A protein surface that mixes hydrocarbon with charge sets its partner a double problem: nonpolar groups must be covered closely, while polar groups that lose their water need something in return. Immunity protein 53 of a polymorphic toxin system presents such a surface, spread over helices and loops. Its partner here is a minibinder of 63 residues, with three helices and an N-terminal loop. All structures and effects described are computed predictions, judged at the interface rather than measured.

Target sequence: MSIELKNSEGLEFYFSNIGWAFYLNIAIEYGWKEKGTLPPEGWEGQWNGAYDISEGQLVSEADAKNMASALEAYLVDPNKINVAKAMAKEFEKVCIPVDVDENDREFLTEYISFAKKSEFRIW

Starting binder: NAFNFANASPRALVRFFRAIVLDAEGDKELVEKAKEYFLESAKEEHREELEKEFEEIIDRYLN

In silico complex, binder last:
């Protein structure tokens, strides 16, 4: 199962559910201030701003750029591997292996490029 | 400062738990173990609300 991000230009980007949650937390650690998502089209009732459900909710252009900037800061931090390893160690306590290494640069560079282009919806 | 679930906000714990449930592929034993661990890690003041949210997630995705 995966999280699908789709922007107004029709470009798509994918995370695993654990990967999306992982990097949402990393972005917060590196300064991302969540604005909250905007409700999906046709949503009835109150909206909670969630990023971790797949309802077609909108991450605004400004919010997407702010998250991308936080992940850029993570990528250049010489201590990033220790931050990632600490989180992976917590997941091991519930028997969920998370593969962390310094090779997430390529994956995140692609997400950052995607997130800087426009707003996107989480499917 | 090393990350651990005891220092995570309630919002972060809910995000991680939902992600675990969605990726668990129906493994109820894994999900219950994760729930117990997250509740033990959480601050006392948050446990009642977190348990409610975790049960709602389980009901939505595993039942």
């Amino acid at each position: 199962m995966s999280i699908e991000l789709k922007n107004s230009e029709g470009l798509e980007f994918y995370f695993s559910n654990i990967g999306w949650a992982f990097y949402l937390n990393i972005a917060i650690e590196y300064g991302w201030k969540e604005k909250g998502t905007l409700p999906p089209e046709g949503w009835e009732g109150q909206w909670n701003g969630a990023y971790d459900i797949s309802e077609g909710q909108l991450v605004s252009e400004a919010d997407a750029k702010n998250m991308a900037s936080a992940l850029e800061a993570y990528l250049v931090d010489p201590n990033k591997i220790n931050v990632a390893k600490a989180m992976a160690k917590e997941f091991e306590k519930v028997c969920i292996p998370v593969d962390v290494d310094e090779n997430d640069r390529e994956f995140l560079t692609e997400y950052i490029s995607f997130a800087k282009k426009s707003e996107f919806r989480i499917w | 400062n090393a990350f651990n679930f005891a220092n995570a906000s309630p919002r972060a714990l809910v995000r991680f738990f939902r992600a675990i449930v969605l990726d668990a592929e129906g493994d109820k034993e894994l999900v219950e173990k994760a729930k117990e661990y997250f509740l033990e890690s959480a601050k006392e003041e948050h446990r009642e609300e977190l348990e409610k949210e975790f049960e709602e997630i389980i009901d939505r995705y595993l039942n």

Each mutant is made from the current lead, initially the starting binder, and compared with it. Mutations are always in the binder.

Ala19Thr alters a residue of the first helix that rests against the target's Asn17 and Ile18. Predicted affinity falls sharply, and the mutant cannot be placed reliably on the target. A likely reason is that a space suited to a methyl group cannot take a branched side chain.

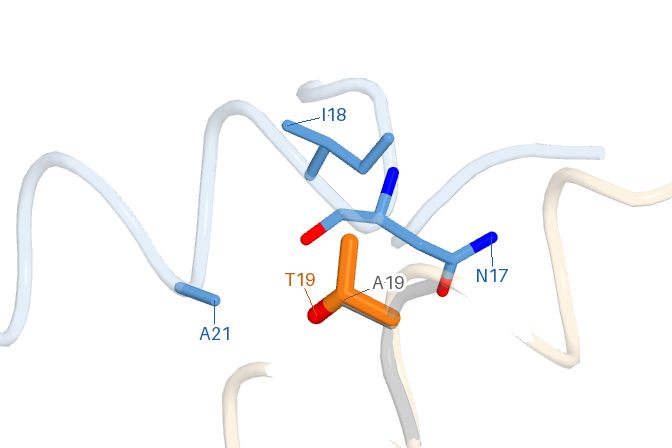
Ala19Thr overlaid on the lead's pose, with the old side chain gray, the new one orange, and target Asn17, Ile18 and Ala21 blue. In every panel, a dashed line is a polar contact in that particular model; a bond that most other predictions lack is treated as absent in the text.

Phe5Tyr/Ala12Ile/Ile20Val spans the loop and first helix. Phe5 lies against target Glu90 and Phe91, its backbone hydrogen-bonded to Glu90; Ala12 grazes target Asn25; and Ile20 meets target Phe91 and Ile96. The combination is predicted to be very damaging. No dependable binding mode emerges, and the mutations cannot be judged separately.

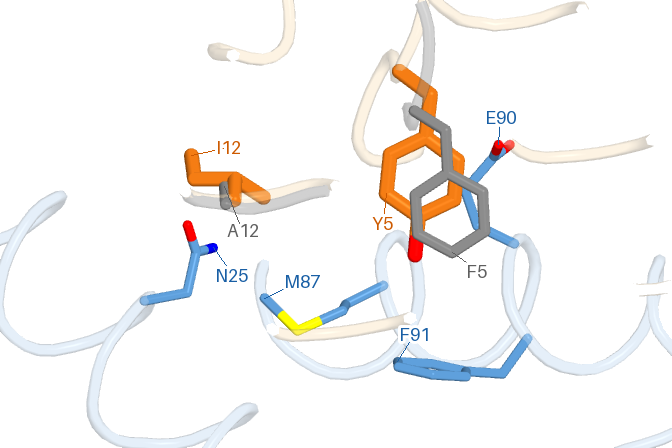
Phe5Tyr and Ala12Ile overlaid on the lead's pose, with target Asn25, Met87, Glu90 and Phe91.

Arg60Asn replaces a residue of the third helix that forms a salt bridge with target Glu55. It is expected to help, and the mutant becomes the current lead. Asn60 has no lasting partner, while binder Asp23 loses its packing against target Asn17 and Ile18 and its hydrogen bond to the latter's backbone. These losses do not explain the gain, but the salt bridge appears dispensable.

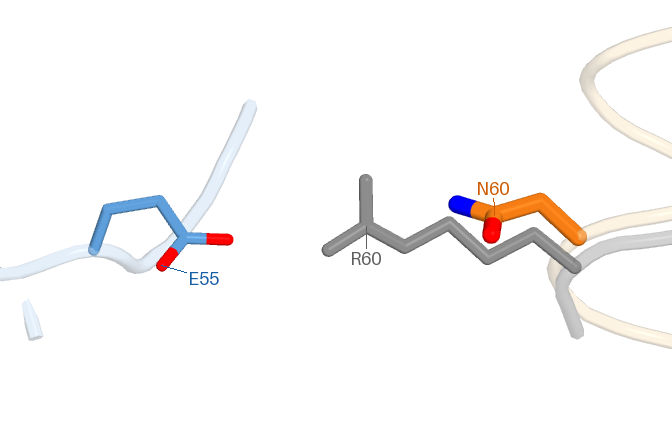
Arg60Asn with target Glu55.

Ala2Ile enlarges a loop residue that has no regular contact with the target. Predicted affinity falls. Ile2 only brushes target Ala86, and binder Asp23 regains contact with target Ile18; neither change accounts for the decline.

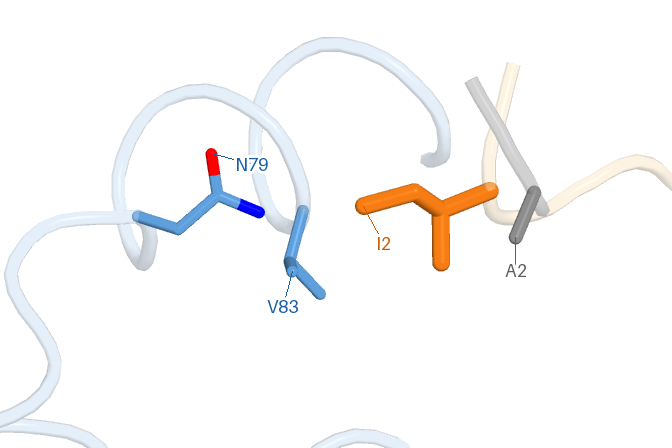
Ala2Ile with target Asn79 and Val83.

In Asn1His/Arg11Ala/Leu22Lys, Asn1 starts without a steady partner, Arg11 forms a salt bridge with target Glu34, and Leu22 lies against target Met1 and Asn17. The set is predicted to destabilize the complex greatly, leaving its geometry uncertain. Removing an ion pair and putting charge at a packing position may both contribute.

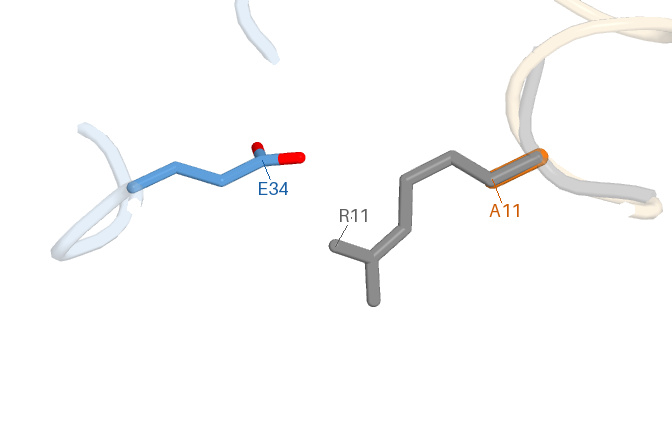
Arg11Ala overlaid on the lead's pose, with target Glu34.

Ala2Ile/Asn4Ser/Phe16Asn changes the unengaged Ala2, along with Asn4, which touches target Glu90, and Phe16, which covers target Ala21, Asn25, Met87 and Phe91 from the first helix. Predicted affinity rises, and all three mutations pass into the current lead. Asn16 hydrogen-bonds to target Asn25, while Ile2 and Ser4 skim target Glu29 and Glu90, respectively. Binder Phe3 leaves target Ala86 and Glu90 for Asn25 and Ile28, adding a hydrogen bond from its backbone to Glu29, and binder Arg11 loses its salt bridge. A smaller residue 16 may let the loop settle differently, although no single mutation can be credited.

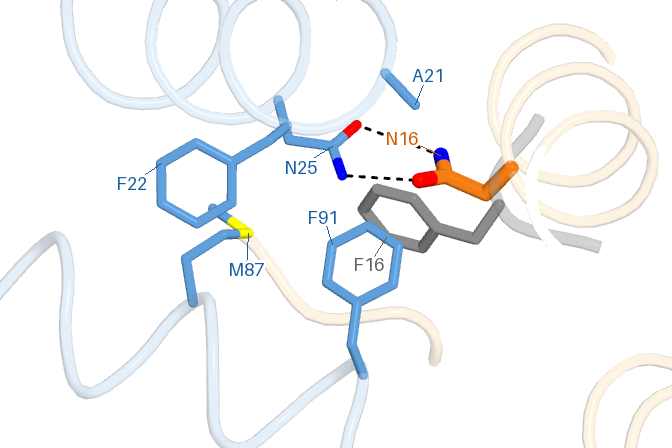
Phe16Asn with target Ala21, Phe22, Asn25, Met87 and Phe91.

Phe5Asn/Arg11Gln/Ala34Ile reaches across the interface. Phe5 sits on target Glu90 and Phe91, and Ala34, in the second helix, on target Val94. Arg11 now lies along target Glu34 and Tyr51 and hydrogen-bonds to the backbone of Asn48 and Gly49. The mutations are expected to hurt badly, and no clear pose results. Lost ring packing, shorter reach at position 11 and crowding at position 34 are all possible causes.

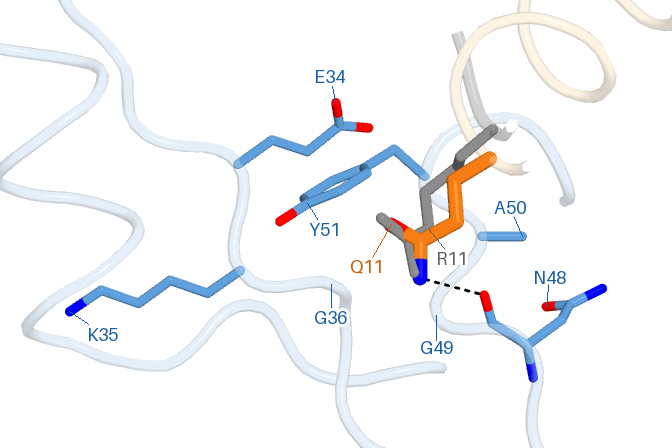
Arg11Gln with target Glu34, Asn48, Gly49, Tyr51 and their neighbors.

Ile2His/Ser4Tyr/Tyr37Trp replaces the loop residues that lightly touch target Glu29 and Glu90, plus a tyrosine of the second helix that leans on target Lys93 and Val94. Predicted affinity drops steeply. With no trustworthy model of the complex, poor accommodation of the new rings is only a conjecture.

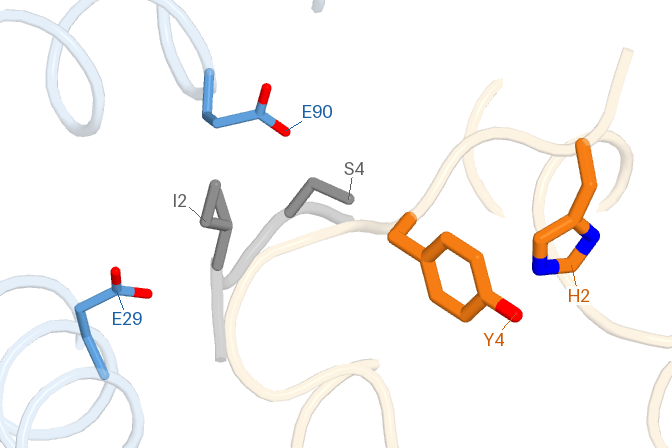
Ile2His and Ser4Tyr overlaid on the lead's pose, with target Glu29 and Glu90.

Ile20Met exchanges one nonpolar side chain for another where the first helix meets target Val94 and Ile96. It is predicted to be highly damaging, and the binder finds no convincing position. Shape probably matters here as well as hydrophobicity, since methionine is longer and more flexible than the branched isoleucine.

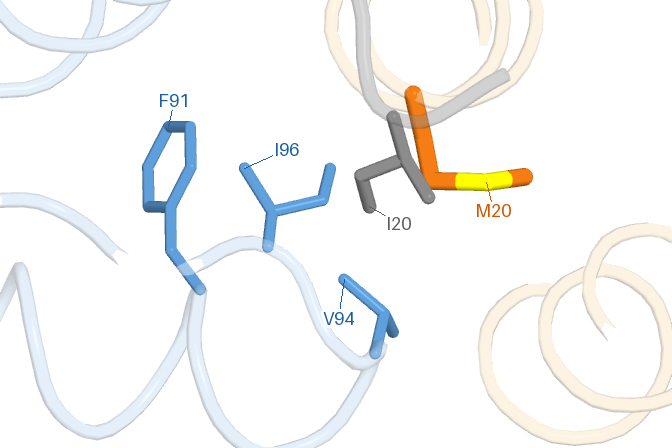
Ile20Met with target Phe91, Val94 and Ile96.

Phe5Arg/Ala12Lys/Asn16Val alters the ring on target Glu90 and Phe91, an alanine now just within reach of target Glu34, and the amide bonded to target Asn25. The complex is predicted to be much less stable, with no well-defined arrangement. Valine cannot make a side-chain hydrogen bond, but either new charge could also be responsible.

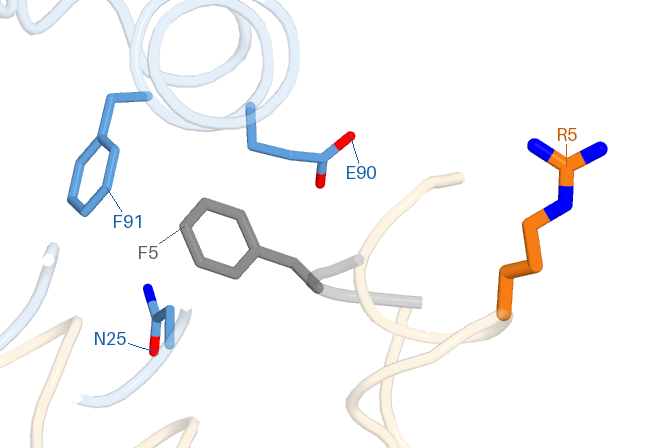
Phe5Arg overlaid on the lead's pose, with target Asn25, Glu90 and Phe91.

Arg11Ala, on its own, shortens the side chain that contacts target Glu34, Tyr51 and the backbone of Asn48 and Gly49. It is expected to hurt severely, and the binding mode becomes uncertain. A methyl group can neither reach these loops nor donate hydrogen bonds, which suggests that the arginine is an anchor.

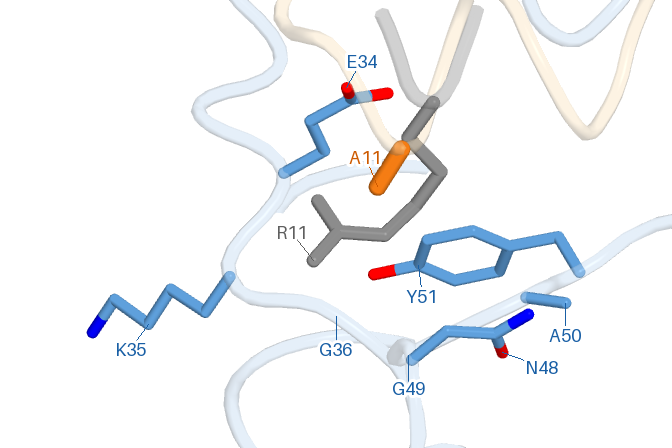
Arg11Ala with target Glu34, Asn48, Gly49, Tyr51 and their neighbors.

Arg11Phe offers the same target loops an aromatic ring in place of the arginine. Predicted affinity falls far below that of the current lead. Phe11 fits against target Glu34, Gly36, Gly49 and Tyr51, but the hydrogen bonds to the backbone disappear. Binder Arg15 gains contact with target Tyr51, while Ala19 and Leu22 part from target Ile18 and Asn17, respectively. Filling the space apparently cannot replace the polar bonding of a guanidinium group.

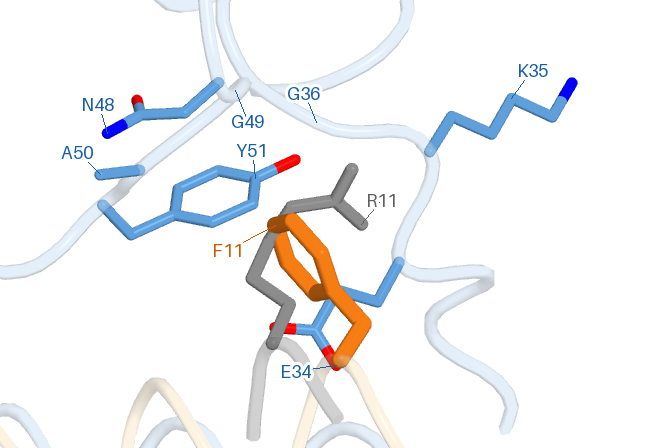
Arg11Phe with target Glu34, Gly36, Gly49, Tyr51 and their neighbors.

In Ile2His/Arg18Asn/Ala19Gln, the original Ile2 grazes target Glu29, Arg18 lies over target Asp52 and Ile53 with a salt bridge to the aspartate, and Ala19 abuts target Ile18. The set is predicted to destabilize the complex strongly, and no reliable structure is obtained. The lost ion pair may matter, as may bulk at position 19, in keeping with Ala19Thr.

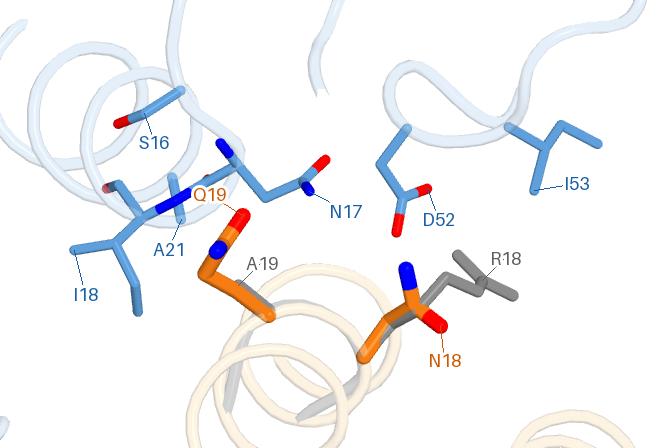
Arg18Asn and Ala19Gln overlaid on the lead's pose, with target residues including Asn17, Ile18, Asp52 and Ile53.

Tyr37Glu substitutes a carboxylate for the ring resting on target Lys93 and Val94. It is predicted to do serious damage, leaving the binder's placement unresolved. Although glutamate could in principle pair with lysine, this position seems to need a broad surface against the valine and the lysine's hydrocarbon stem.

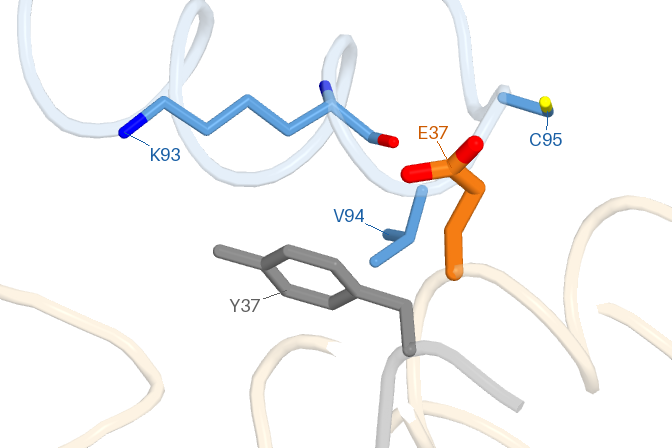
Tyr37Glu with target Lys93, Val94 and Cys95.

Phe3Asp/Tyr37Gln/Phe38Tyr changes three aromatic residues. Phe3 covers target Asn25, Ile28 and Met87 and bonds through its backbone to Glu29; Tyr37 meets target Lys93 and Val94; and Phe38 shares that valine. Predicted affinity falls greatly, and the binder shifts. Asp3 is disengaged, Gln37 keeps only Val94, and Tyr38 contacts target Glu90, Lys93 and Val94, hydrogen-bonding to the Glu90 backbone. Binder Phe5 loses its hold on the target. Gains elsewhere, including a restored salt bridge from binder Arg11, apparently cannot offset the loss of the loop's aromatic contacts.

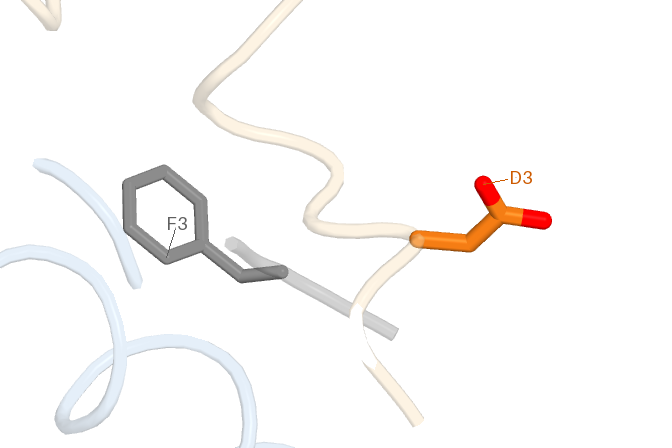
Phe3Asp with the old binder overlaid on the new pose and no target residue near enough to draw.

Asp23Glu adds a methylene group to a residue of the first helix that touches target Ile18. It is predicted to be advantageous and joins the current lead. Glu23 keeps that contact and also reaches target Ile96. Since the charge is unchanged, the benefit probably comes from a chain long enough to span both isoleucines.

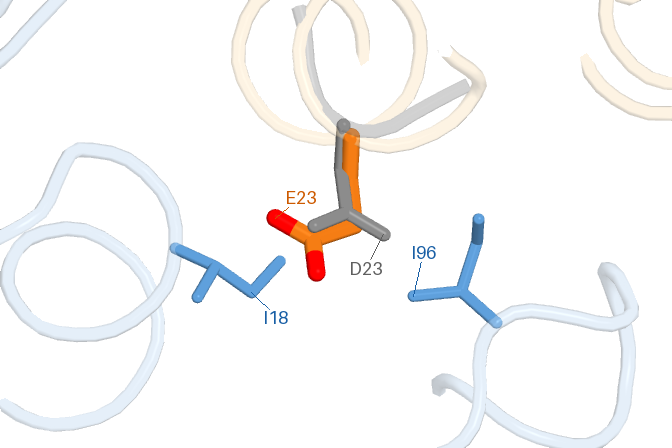
Asp23Glu with target Ile18 and Ile96.

Phe5Arg, now alone, replaces the residue that lies on target Glu90 and Phe91 and bonds to Glu90 through its backbone. It is expected to hurt greatly. Arg5 makes no lasting contact, and binder Phe3 loses target Asn25, Ile28 and Glu29. New contacts from binder Asn7, Leu22 and Tyr37 to target Asn25, Met1 and Glu90, respectively, do not compensate. The phenyl ring probably helps hold the whole loop in place.

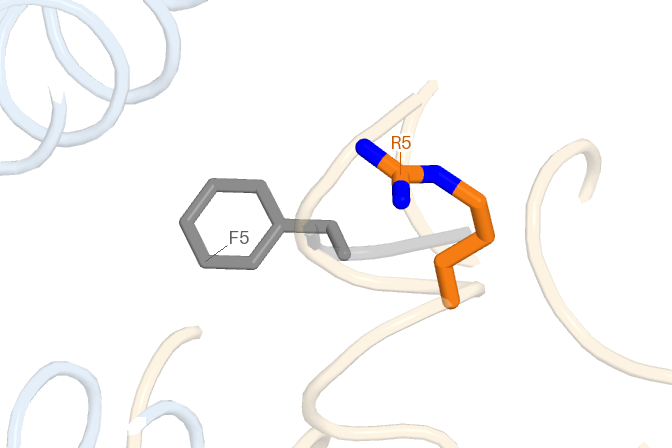
Phe5Arg with the old binder overlaid on the new pose and no target residue near enough to draw.

Phe3Met puts a flexible chain where a ring meets target Asn25, Ile28 and Met87. The mutation is predicted to destabilize the complex severely. Met3 touches target Asn25, Glu29 and Met87, but loses Ile28 and the backbone hydrogen bond to Glu29, while binder Tyr37 gains a hydrogen bond to target Glu90. A rigid ring may be better at both covering this patch and positioning the backbone.

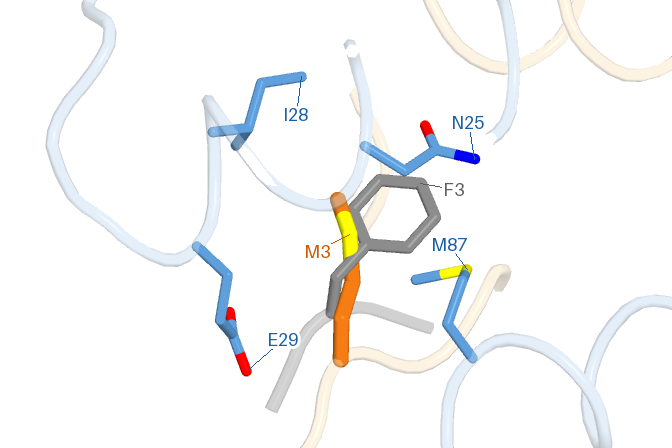
Phe3Met with target Asn25, Ile28, Glu29 and Met87.

Phe5Tyr adds a hydroxyl to the ring against target Glu90 and Phe91. Predicted affinity falls, though less than with arginine. Tyr5 retains the interactions with Glu90 and adds a hydrogen bond to its backbone, but no longer contacts Phe91. The new bond appears to be worth less than the aromatic packing it displaces.

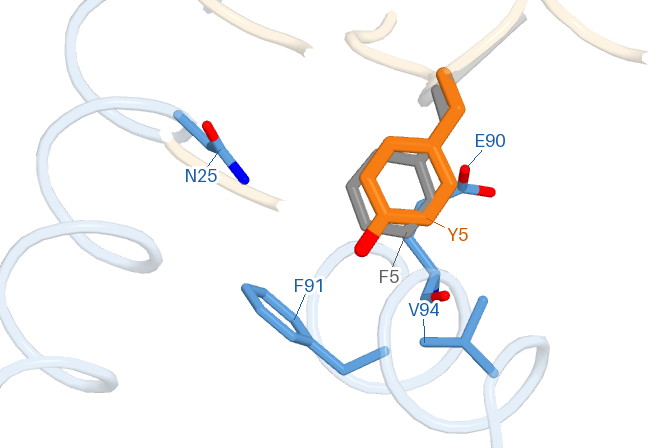
Phe5Tyr with target Asn25, Glu90, Phe91 and Val94.

The best design overall is Ala2Ile/Asn4Ser/Phe16Asn/Asp23Glu/Arg60Asn, with a confidently modelled interface and a predicted affinity far above that of the starting binder.

Final sequence: NIFSFANASPRALVRNFRAIVLEAEGDKELVEKAKEYFLESAKEEHREELEKEFEEIIDNYLN

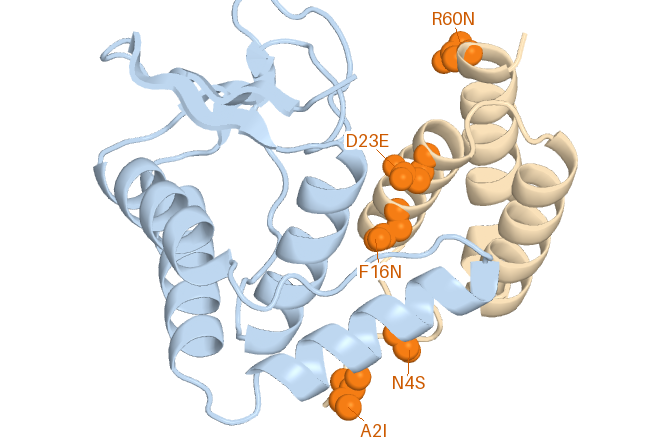
The whole final complex, with the target pale blue, the binder pale orange, and side chains that differ from the start as orange spheres.

For this target, the predictions favor phenylalanine at binder positions 3 and 5, the first against target Asn25, Ile28 and Met87 and the second against Glu90 and Phe91. In the first helix they favor arginine at 11, bonding to the target's loop backbone and Glu34, a small alanine at 19, isoleucine at 20 against target Phe91, Val94 and Ile96, and glutamate at 23 to span target Ile18 and Ile96. In the second helix, Tyr37 supplies a ring against target Lys93 and Val94.

Other contacts in the final model are not tested singly. Binder Arg15 and Arg18 pair with target Glu34 and Asp52, binder Asn16 bonds to target Asn25, and the nonpolar binder residues Leu30, Ala34 and Phe38 cover the target from Val94 to Ile96. Position 60 appears to need no salt bridge. The predictions argue against enlarging residue 19, replacing the arginine at 11, substituting methionine at 3 or 20, and trading the rings at 5 or 37 for charged groups, even where the target offers an opposite charge nearby.